Researcher: The target is a DUF3192 domain-containing protein from Cyanobacteriota: MVAGGSVLALAALLISPNINPDQAQEAEAFTCIRQEQPKSLVSRDQVKKLLDTDLQAPKATVQEFLHAPYCVLSPGKTEAGLPAEREAYPLEFDPQTWLVVLYDGDRYVGYDFRFR

The starting nanobody, numbered sequentially along its chain, is: QVQLQESGGGLVQAGGSLRLSCKASGIVSNIIATTWYRQAPGKERELVALILIGGGTFTVDSVKGRFTISRDNVQNTVYLEMNNLKPEDTAVYYCNARTSGGRGSYWGQGTQVTVSS

Here is the predicted structure of the unmutated complex.
Amino acid sequence: MVAGGSVLALAALLISPNINPDQAQEAEAFTCIRQEQPKSLVSRDQVKKLLDTDLQAPKATVQEFLHAPYCVLSPGKTEAGLPAEREAYPLEFDPQTWLVVLYDGDRYVGYDFRFR
Amino acid sequence: QVQLQESGGGLVQAGGSLRLSCKASGIVSNIIATTWYRQAPGKERELVALILIGGGTFTVDSVKGRFTISRDNVQNTVYLEMNNLKPEDTAVYYCNARTSGGRGSYWGQGTQVTVSS
Repeated sequence: MVAGGSVLALAALLISPNINPDQAQEAEAFTCIRQEQPKSLVSRDQVKKLLDTDLQAPKATVQEFLHAPYCVLSPGKTEAGLPAEREAYPLEFDPQTWLVVLYDGDRYVGYDFRFR
Repeated sequence: QVQLQESGGGLVQAGGSLRLSCKASGIVSNIIATTWYRQAPGKERELVALILIGGGTFTVDSVKGRFTISRDNVQNTVYLEMNNLKPEDTAVYYCNARTSGGRGSYWGQGTQVTVSS
């Protein structure tokens, strides 16, 4: 009786839903793992400057004009699949959208825009 | 793997209007921003307007109120509606698509806009 109930409970827990790993990563895309500057926002001019910045620029160079991010997100991947640190900046002109800046160590390796 | 094709340029009198089109093909689901740039002879390429994946837009101050950027998701086409054109708007206009993951940037061939006084 007790053994049968425990086996049925364990069998029910062994049913694995088909969770798409990309969906799990997207859900985590907007979860801050560390808050940095709660008042951080980026202007139109700062977005233009980032779009004009060459890849592989030093992180310090990028942060000189973007300043501290609103938060750090969970690590992501570049288009090539390499791991990247992600720093998020809400847009002043469209606050539902975050500019997400990607770094590989000390190197700027890309950007993303995420709509909340 | 995005291909962009601009169209809609031409010769127009000052005060006239044009609508530029940037049709995207290929793997368009990865596009996160589409941007219009222009380059006048002897000058550096400059940003004109952009539209983000979430629908947010902006235009530079020199064309604000005259140019409008928009997107048709069915046609995968971004438009630049240009009104009250001035001779200083004369340039080759390029569209650029940025894809997610930070590596992909794709350019069209450009379309000439010439505004006569």

Modeller: Every structure and every effect on binding described here is computed, not measured.

Researcher: What does L52P do in the binder's CDR2?

Modeller: It ranks lower than the starting design, which remains the incumbent. Neither sequence can be placed reliably on the target, so there are no contacts to explain the difference.

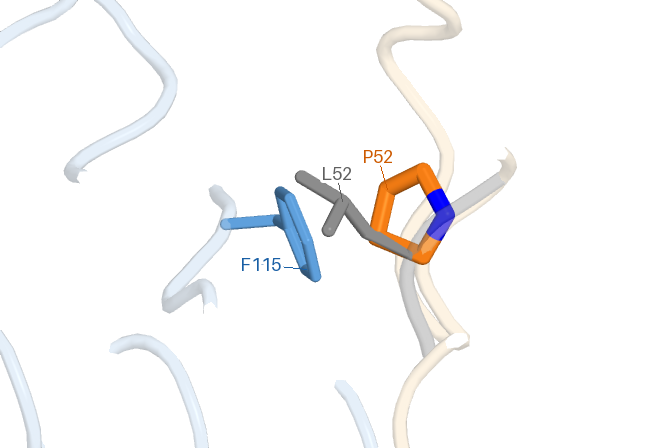
L52P near target F115, with the old binder laid onto the new pose, the old side chain gray, the new one orange and target residues blue. Throughout, dashed lines are the polar contacts of just the one model drawn; the text goes by what most predictions agree on, which may be fewer bonds.

Researcher: What about S100Y+G104A in CDR3?

Modeller: Predicted affinity is lower. The pair adds an aromatic ring and replaces a flexible glycine, but the binding mode remains uncertain, and the effects of the two changes can't be separated.

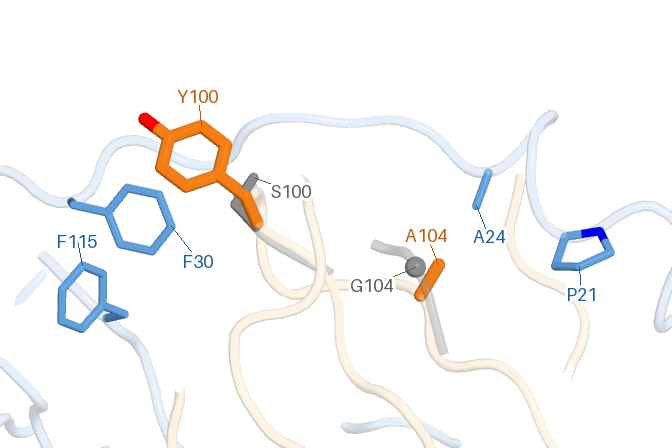
S100Y+G104A with target P21, A24, F30 and F115, the old binder overlaid on the new pose.

Researcher: And I32F in CDR1?

Modeller: That mutant also ranks below the start. Exchanging a branched aliphatic side chain for a larger aromatic one still leaves no dependable pose to interpret.

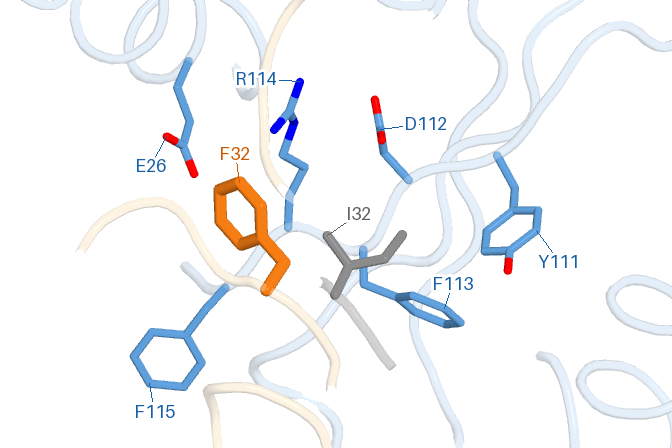
I32F with target E26 and the stretch from Y111 to F115.

Researcher: How does I32P fare at the same position?

Modeller: Predicted affinity is far higher, and this becomes the incumbent. The binder now has a well-defined pose, with its P32 resting against F113 on a target strand. Proline restricts the backbone while offering a compact nonpolar surface. Since isoleucine and phenylalanine are nonpolar too, I infer that loop shape or smaller size matters more here than hydrophobicity alone.

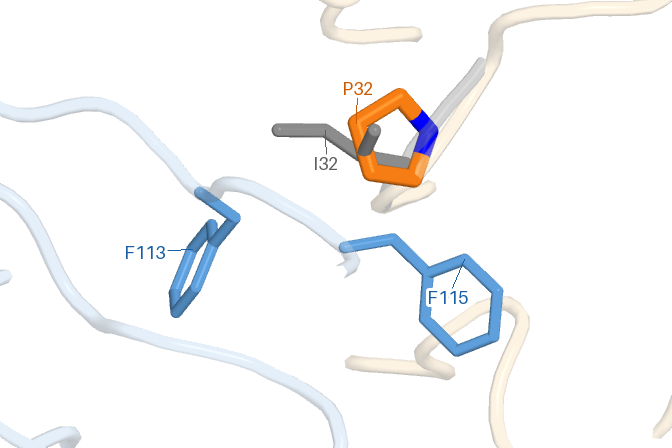
I32P beside target F113 and F115, with the old binder laid onto the new pose.

Researcher: With P32 carried forward, what does F58Y do in CDR2?

Modeller: The modelled interaction gets much weaker. Binder F58 nestles against target R44, V47 and K48 on a helix, along with target F93. With tyrosine, no reliable pose remains. The only addition is a hydroxyl, which suggests the site lacks either room or a hydrogen-bond partner for it.

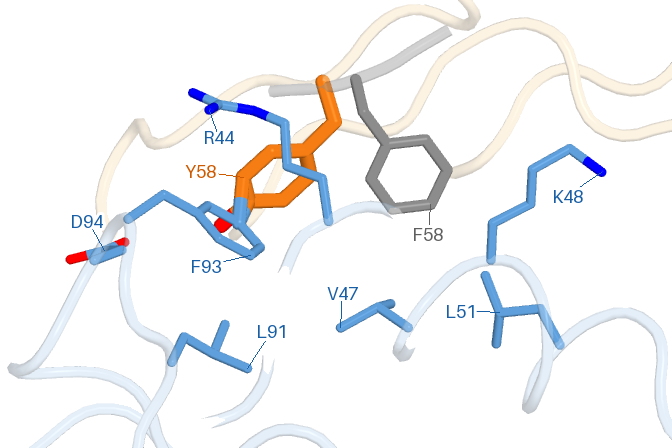
F58Y among target residues including R44, V47, K48 and F93.

Researcher: What happens with L52W?

Modeller: It is predicted to diminish binding sharply. In the incumbent, binder L52 fits among target F93, D94, T97 and F113, whereas the mutant can't be placed with confidence. Tryptophan's broad, rigid rings are probably the wrong shape for a space that accommodates leucine.

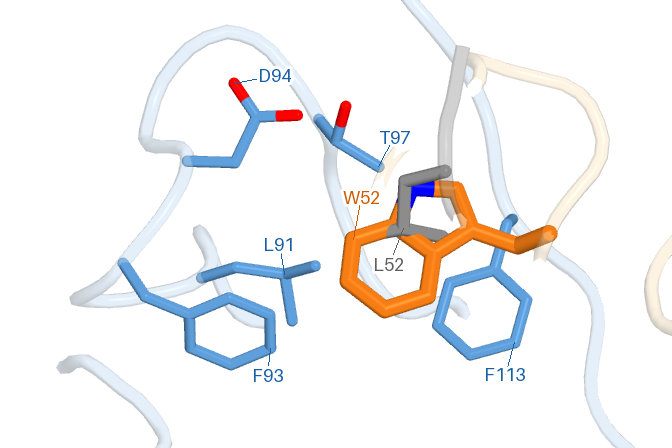
L52W surrounded by target L91, F93, D94, T97 and F113.

Researcher: And G54L, further along CDR2?

Modeller: It ranks far lower. Binder G54 only grazes target D94 and F115, yet with leucine the pose becomes uncertain. A residue with little contact can still matter: glycine may permit a backbone turn or close approach that a side chain obstructs.

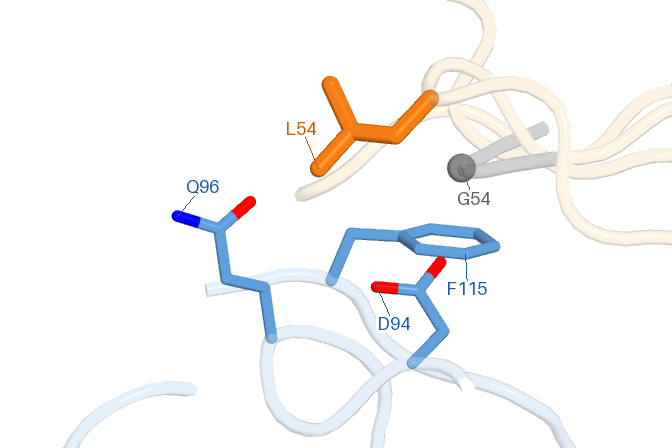
G54L near target D94, Q96 and F115.

Researcher: What comes of I53R+T99G, spanning CDR2 and CDR3?

Modeller: The pair is predicted to boost binding, and both changes join P32 in the incumbent. Binder R53 lies against target F115 as isoleucine did, plausibly because arginine has a long hydrocarbon stem beneath its charge. Binder position 99 skims target D112 before and after. The pose shifts, and binder V60 loses contact with target K48. These contacts don't explain the gain, and neither change can take the credit alone.

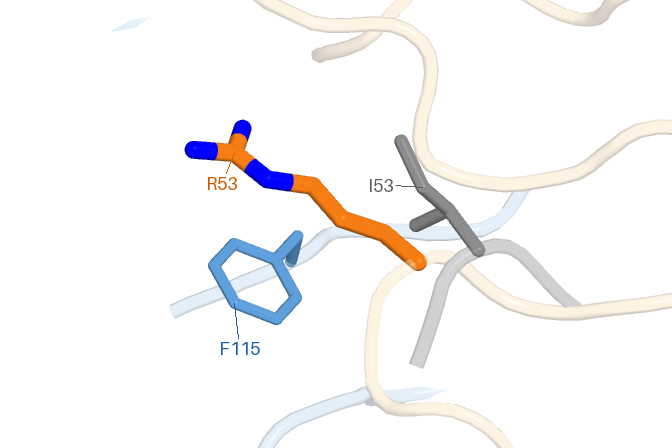
I53R beside target F115.

Researcher: On that background, how does P32D+G104S do?

Modeller: Predicted affinity is much lower. Binder D32 gives up proline's contact with target F113, lying instead against target R114 and F115 and hydrogen-bonding to the latter's backbone. Binder position 104 loses its faint touch on target E79. Elsewhere, binder F58 leaves target F93, and the backbone hydrogen bonds from binder T59 to target K48 and binder S105 to target E79 disappear. Losing proline may unsettle the wider interface, though the serine could contribute.

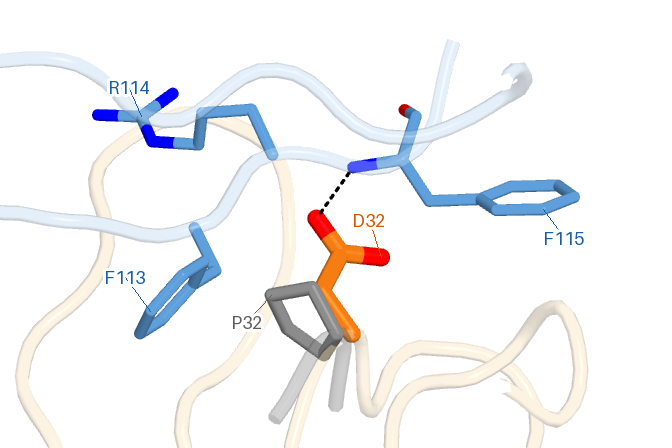
P32D with target F113, R114 and F115.

Researcher: What is the effect of T57F in CDR2?

Modeller: The modelled interaction gets stronger, so F57 is carried forward in the new incumbent. Both threonine and phenylalanine hydrogen-bond to target R44 through the binder's backbone, and the ring gains no target contact. It might help the loop hold its shape, but the contacts leave the improvement unexplained.

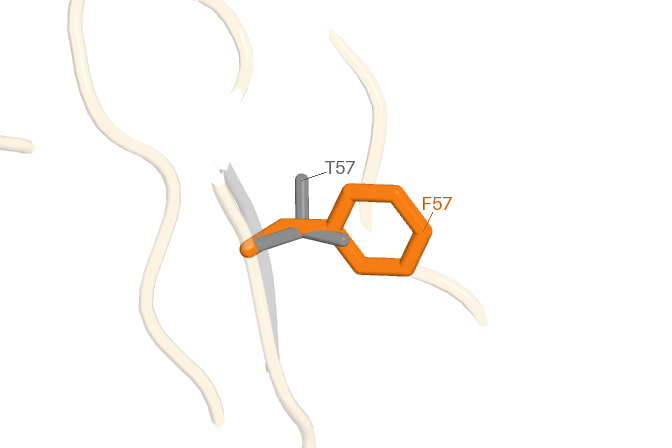
T57F, with no target residue close enough to be drawn.

Researcher: And next door, F58V?

Modeller: That ranks lower than the new incumbent. Binder V58 still meets target R44, K48 and F93, but no longer reaches target V47, and binder T59 loses its backbone hydrogen bond to target K48. Taken with the tyrosine result, this suggests a site matched to phenylalanine, which valine underfills and where an added hydroxyl is unwelcome.

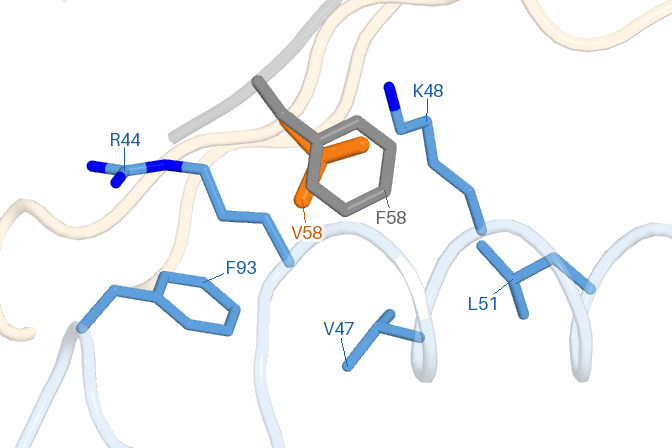
F58V with target R44, V47, K48, L51 and F93.

Researcher: How about G54N+R98K?

Modeller: Together they are predicted to diminish binding. Binder G54 has a backbone hydrogen bond to target D94 in the incumbent; N54 hydrogen-bonds to target D94 and T97 and touches F115. In CDR3, binder R98 forms a salt bridge with target E79 and lies along target Y111, hydrogen-bonding to its side chain and backbone. Lysine keeps only the packing against Y111.

Binder P32 also moves from target F113 to F115, binder L52 trades target F93 and D94 for F115, and binder L47 gains target K48. Lysine preserves the charge but lacks arginine's forked hydrogen-bonding group, a plausible cost that this pair doesn't isolate.

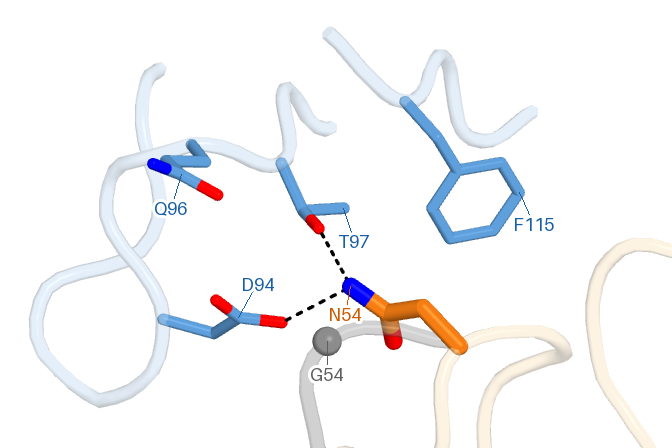
G54N with target D94, Q96, T97 and F115.

Researcher: What does G99H do?

Modeller: Predicted affinity is essentially unchanged, and the incumbent keeps glycine. Binder G99 only brushes target D112, and histidine finds no consistent partner, although binder R98 gains a contact with D112. The histidine seems to be accommodated without contributing much.

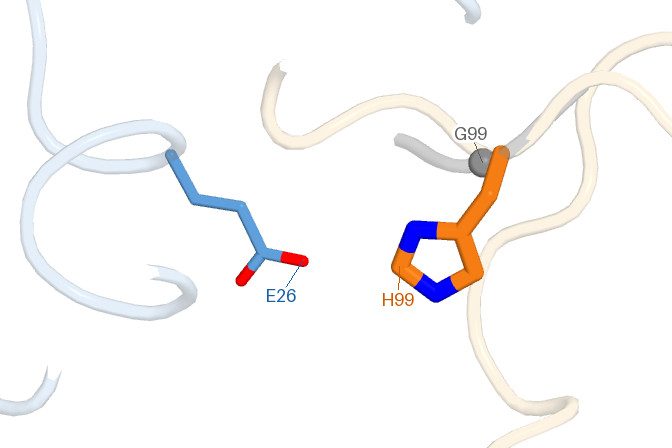
G99H with target E26.

Researcher: Back in CDR2, what about L52Y?

Modeller: It ranks far lower. Tyrosine keeps leucine's contacts with target T97 and F113, exchanges target F93 for L91, and hydrogen-bonds to target D94. The pose shifts: binder P32 moves from target F113 to D112, binder R53 leaves target F115 for a salt bridge with D112, and binder L50 reaches target L51. Binder F57 loses its backbone bond to target R44. The new polar contacts apparently don't repay the disturbance of fitting in a larger ring.

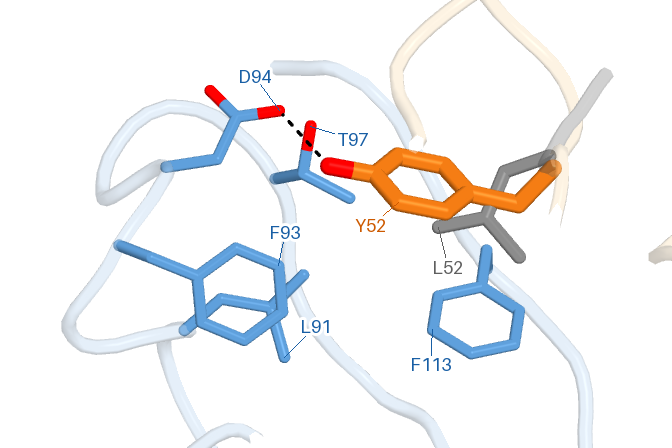
L52Y among target L91, F93, D94, T97 and F113, with the old binder overlaid on the new pose.

Researcher: How does L50F+R53L compare, with both changes in CDR2?

Modeller: The modelled interaction gets weaker. Binder L50 touches target F113, and phenylalanine extends that to target V47, L51 and F93. Binder position 53 stays against target F115 with either residue. However, binder F58 loses target F93, so the new ring may be competing with an existing one for the same surface. Removing the arginine could also be responsible.

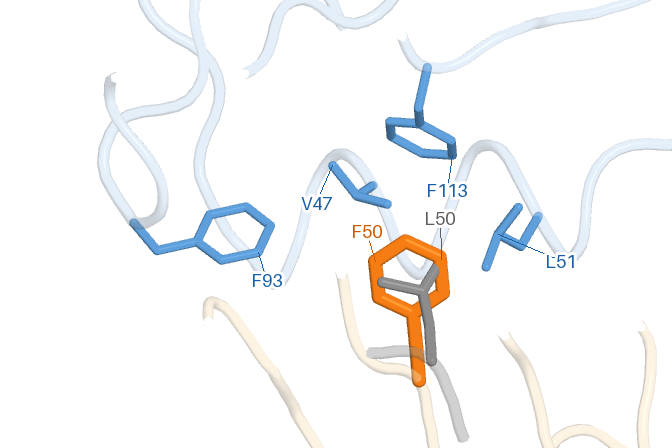
L50F with target V47, L51, F93 and F113.

Researcher: And L52Q+R98L?

Modeller: Predicted affinity is far lower, and the binder has no trustworthy placement. Glutamine puts a polar amide where binder L52 met target F93 and F113, while leucine can't reproduce binder R98's salt bridge to target E79 or its hydrogen bonds to target Y111. Either mismatch, or both, could account for the drop.

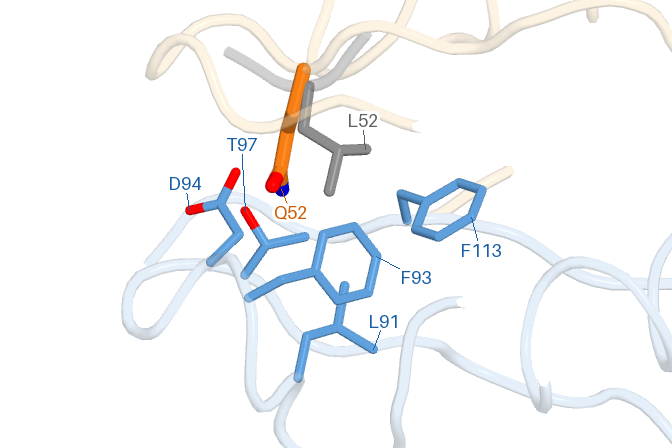
L52Q with target L91, F93, D94, T97 and F113, the mutant laid onto the earlier design's pose.

Researcher: What happens with G54N+G101P?

Modeller: This mutant ranks far below the incumbent. Binder N54 replaces glycine's backbone bond to target D94 with a hydrogen bond to target Q96 and contact with F115. In CDR3, binder P101 settles against target E26, where glycine only skimmed E26 and R114. Binder P32 gains target R114 and F115, and binder L52 gains target L91. The added contacts don't explain the loss; replacing both glycines may strain the loops.

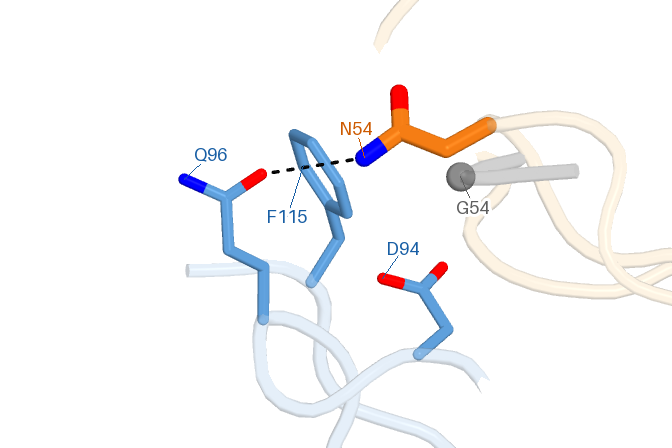
G54N beside target D94, Q96 and F115.

Researcher: What does A33F do in CDR1?

Modeller: It is predicted to diminish binding greatly. Binder A33 sits against target F113, and phenylalanine reaches target L51 and Y111 as well. But the pose shifts. Although binder L47 gains target K48, binder F57 and T59 lose their backbone bonds to target R44 and K48, and binder R98 loses its bond to the backbone of target Y111. The ring probably acts as a wedge where alanine allows a close fit.

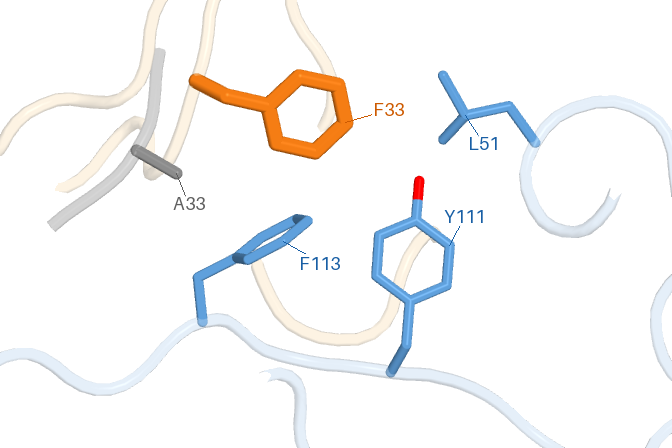
A33F with target L51, Y111 and F113.

Researcher: And L52I+G99D?

Modeller: The modelled interaction gets much weaker. Binder I52 retains target T97 and F113 but swaps target F93 and D94 for L91, and binder T59 loses its backbone bond to target K48. Binder D99, like glycine, only grazes target D112. Isoleucine's different branching may spoil the fit, or the neighbouring aspartates may repel each other; this mutant can't distinguish those causes.

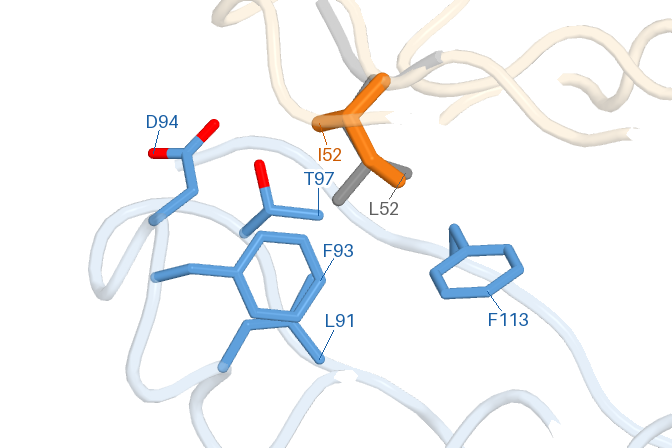
L52I among target L91, F93, D94, T97 and F113.

Researcher: Which design is best overall?

Modeller: The one carrying I32P+I53R+T57F+T99G, which ranks far higher than the start and has a confidently predicted interface: QVQLQESGGGLVQAGGSLRLSCKASGIVSNIPATTWYRQAPGKERELVALILRGGGFFTVDSVKGRFTISRDNVQNTVYLEMNNLKPEDTAVYYCNARGSGGRGSYWGQGTQVTVSS

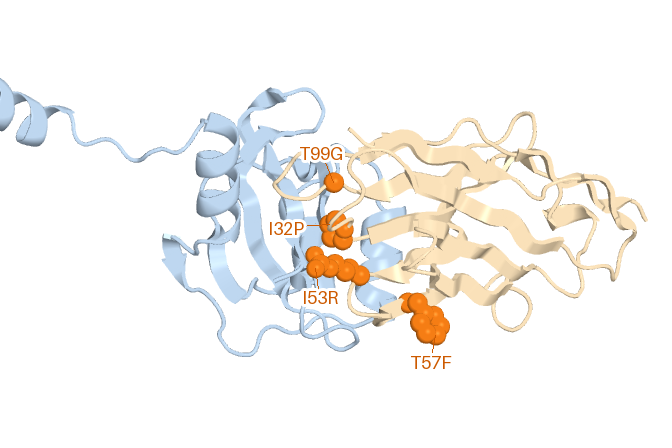
The whole final complex, with the target pale blue, the binder pale orange and side chains that differ from the start as orange spheres.

Researcher: What does this target want from a binder?

Modeller: The predictions favor closely fitted nonpolar side chains around target F93 and F113. Binder P32, A33, L50 and L52 gather on F113, while binder L52 and F58 share F93. Binder F58 and framework L47 also cover the target helix running through R44 to L51. The clearest preferences are for proline at binder position 32, a small residue at 33, leucine at 52 and phenylalanine at 58.

Polar contacts surround that core. The backbones of binder G54 and G56 bond to target D94, and those of binder F57 and T59 to target R44 and K48 respectively. Salt bridges pair binder D61 with target K48, binder R103 with target E26, and binder R98 with target E79. Binder R98 also holds target Y111, and binder S105 hydrogen-bonds to target E79. The predictions further favor binder F57, and R53 with G99 as a pair, for reasons the contacts don't reveal.

They argue against aromatic bulk at binder positions 33 and 52, and against tyrosine or valine at 58. Glycine is the safest choice at 54, as is arginine at 98, though the evidence for that arginine comes from paired changes. Above all, they disfavor gaining local contacts at the cost of the CDR2 backbone hydrogen bonds and the existing fit against target F93 and F113.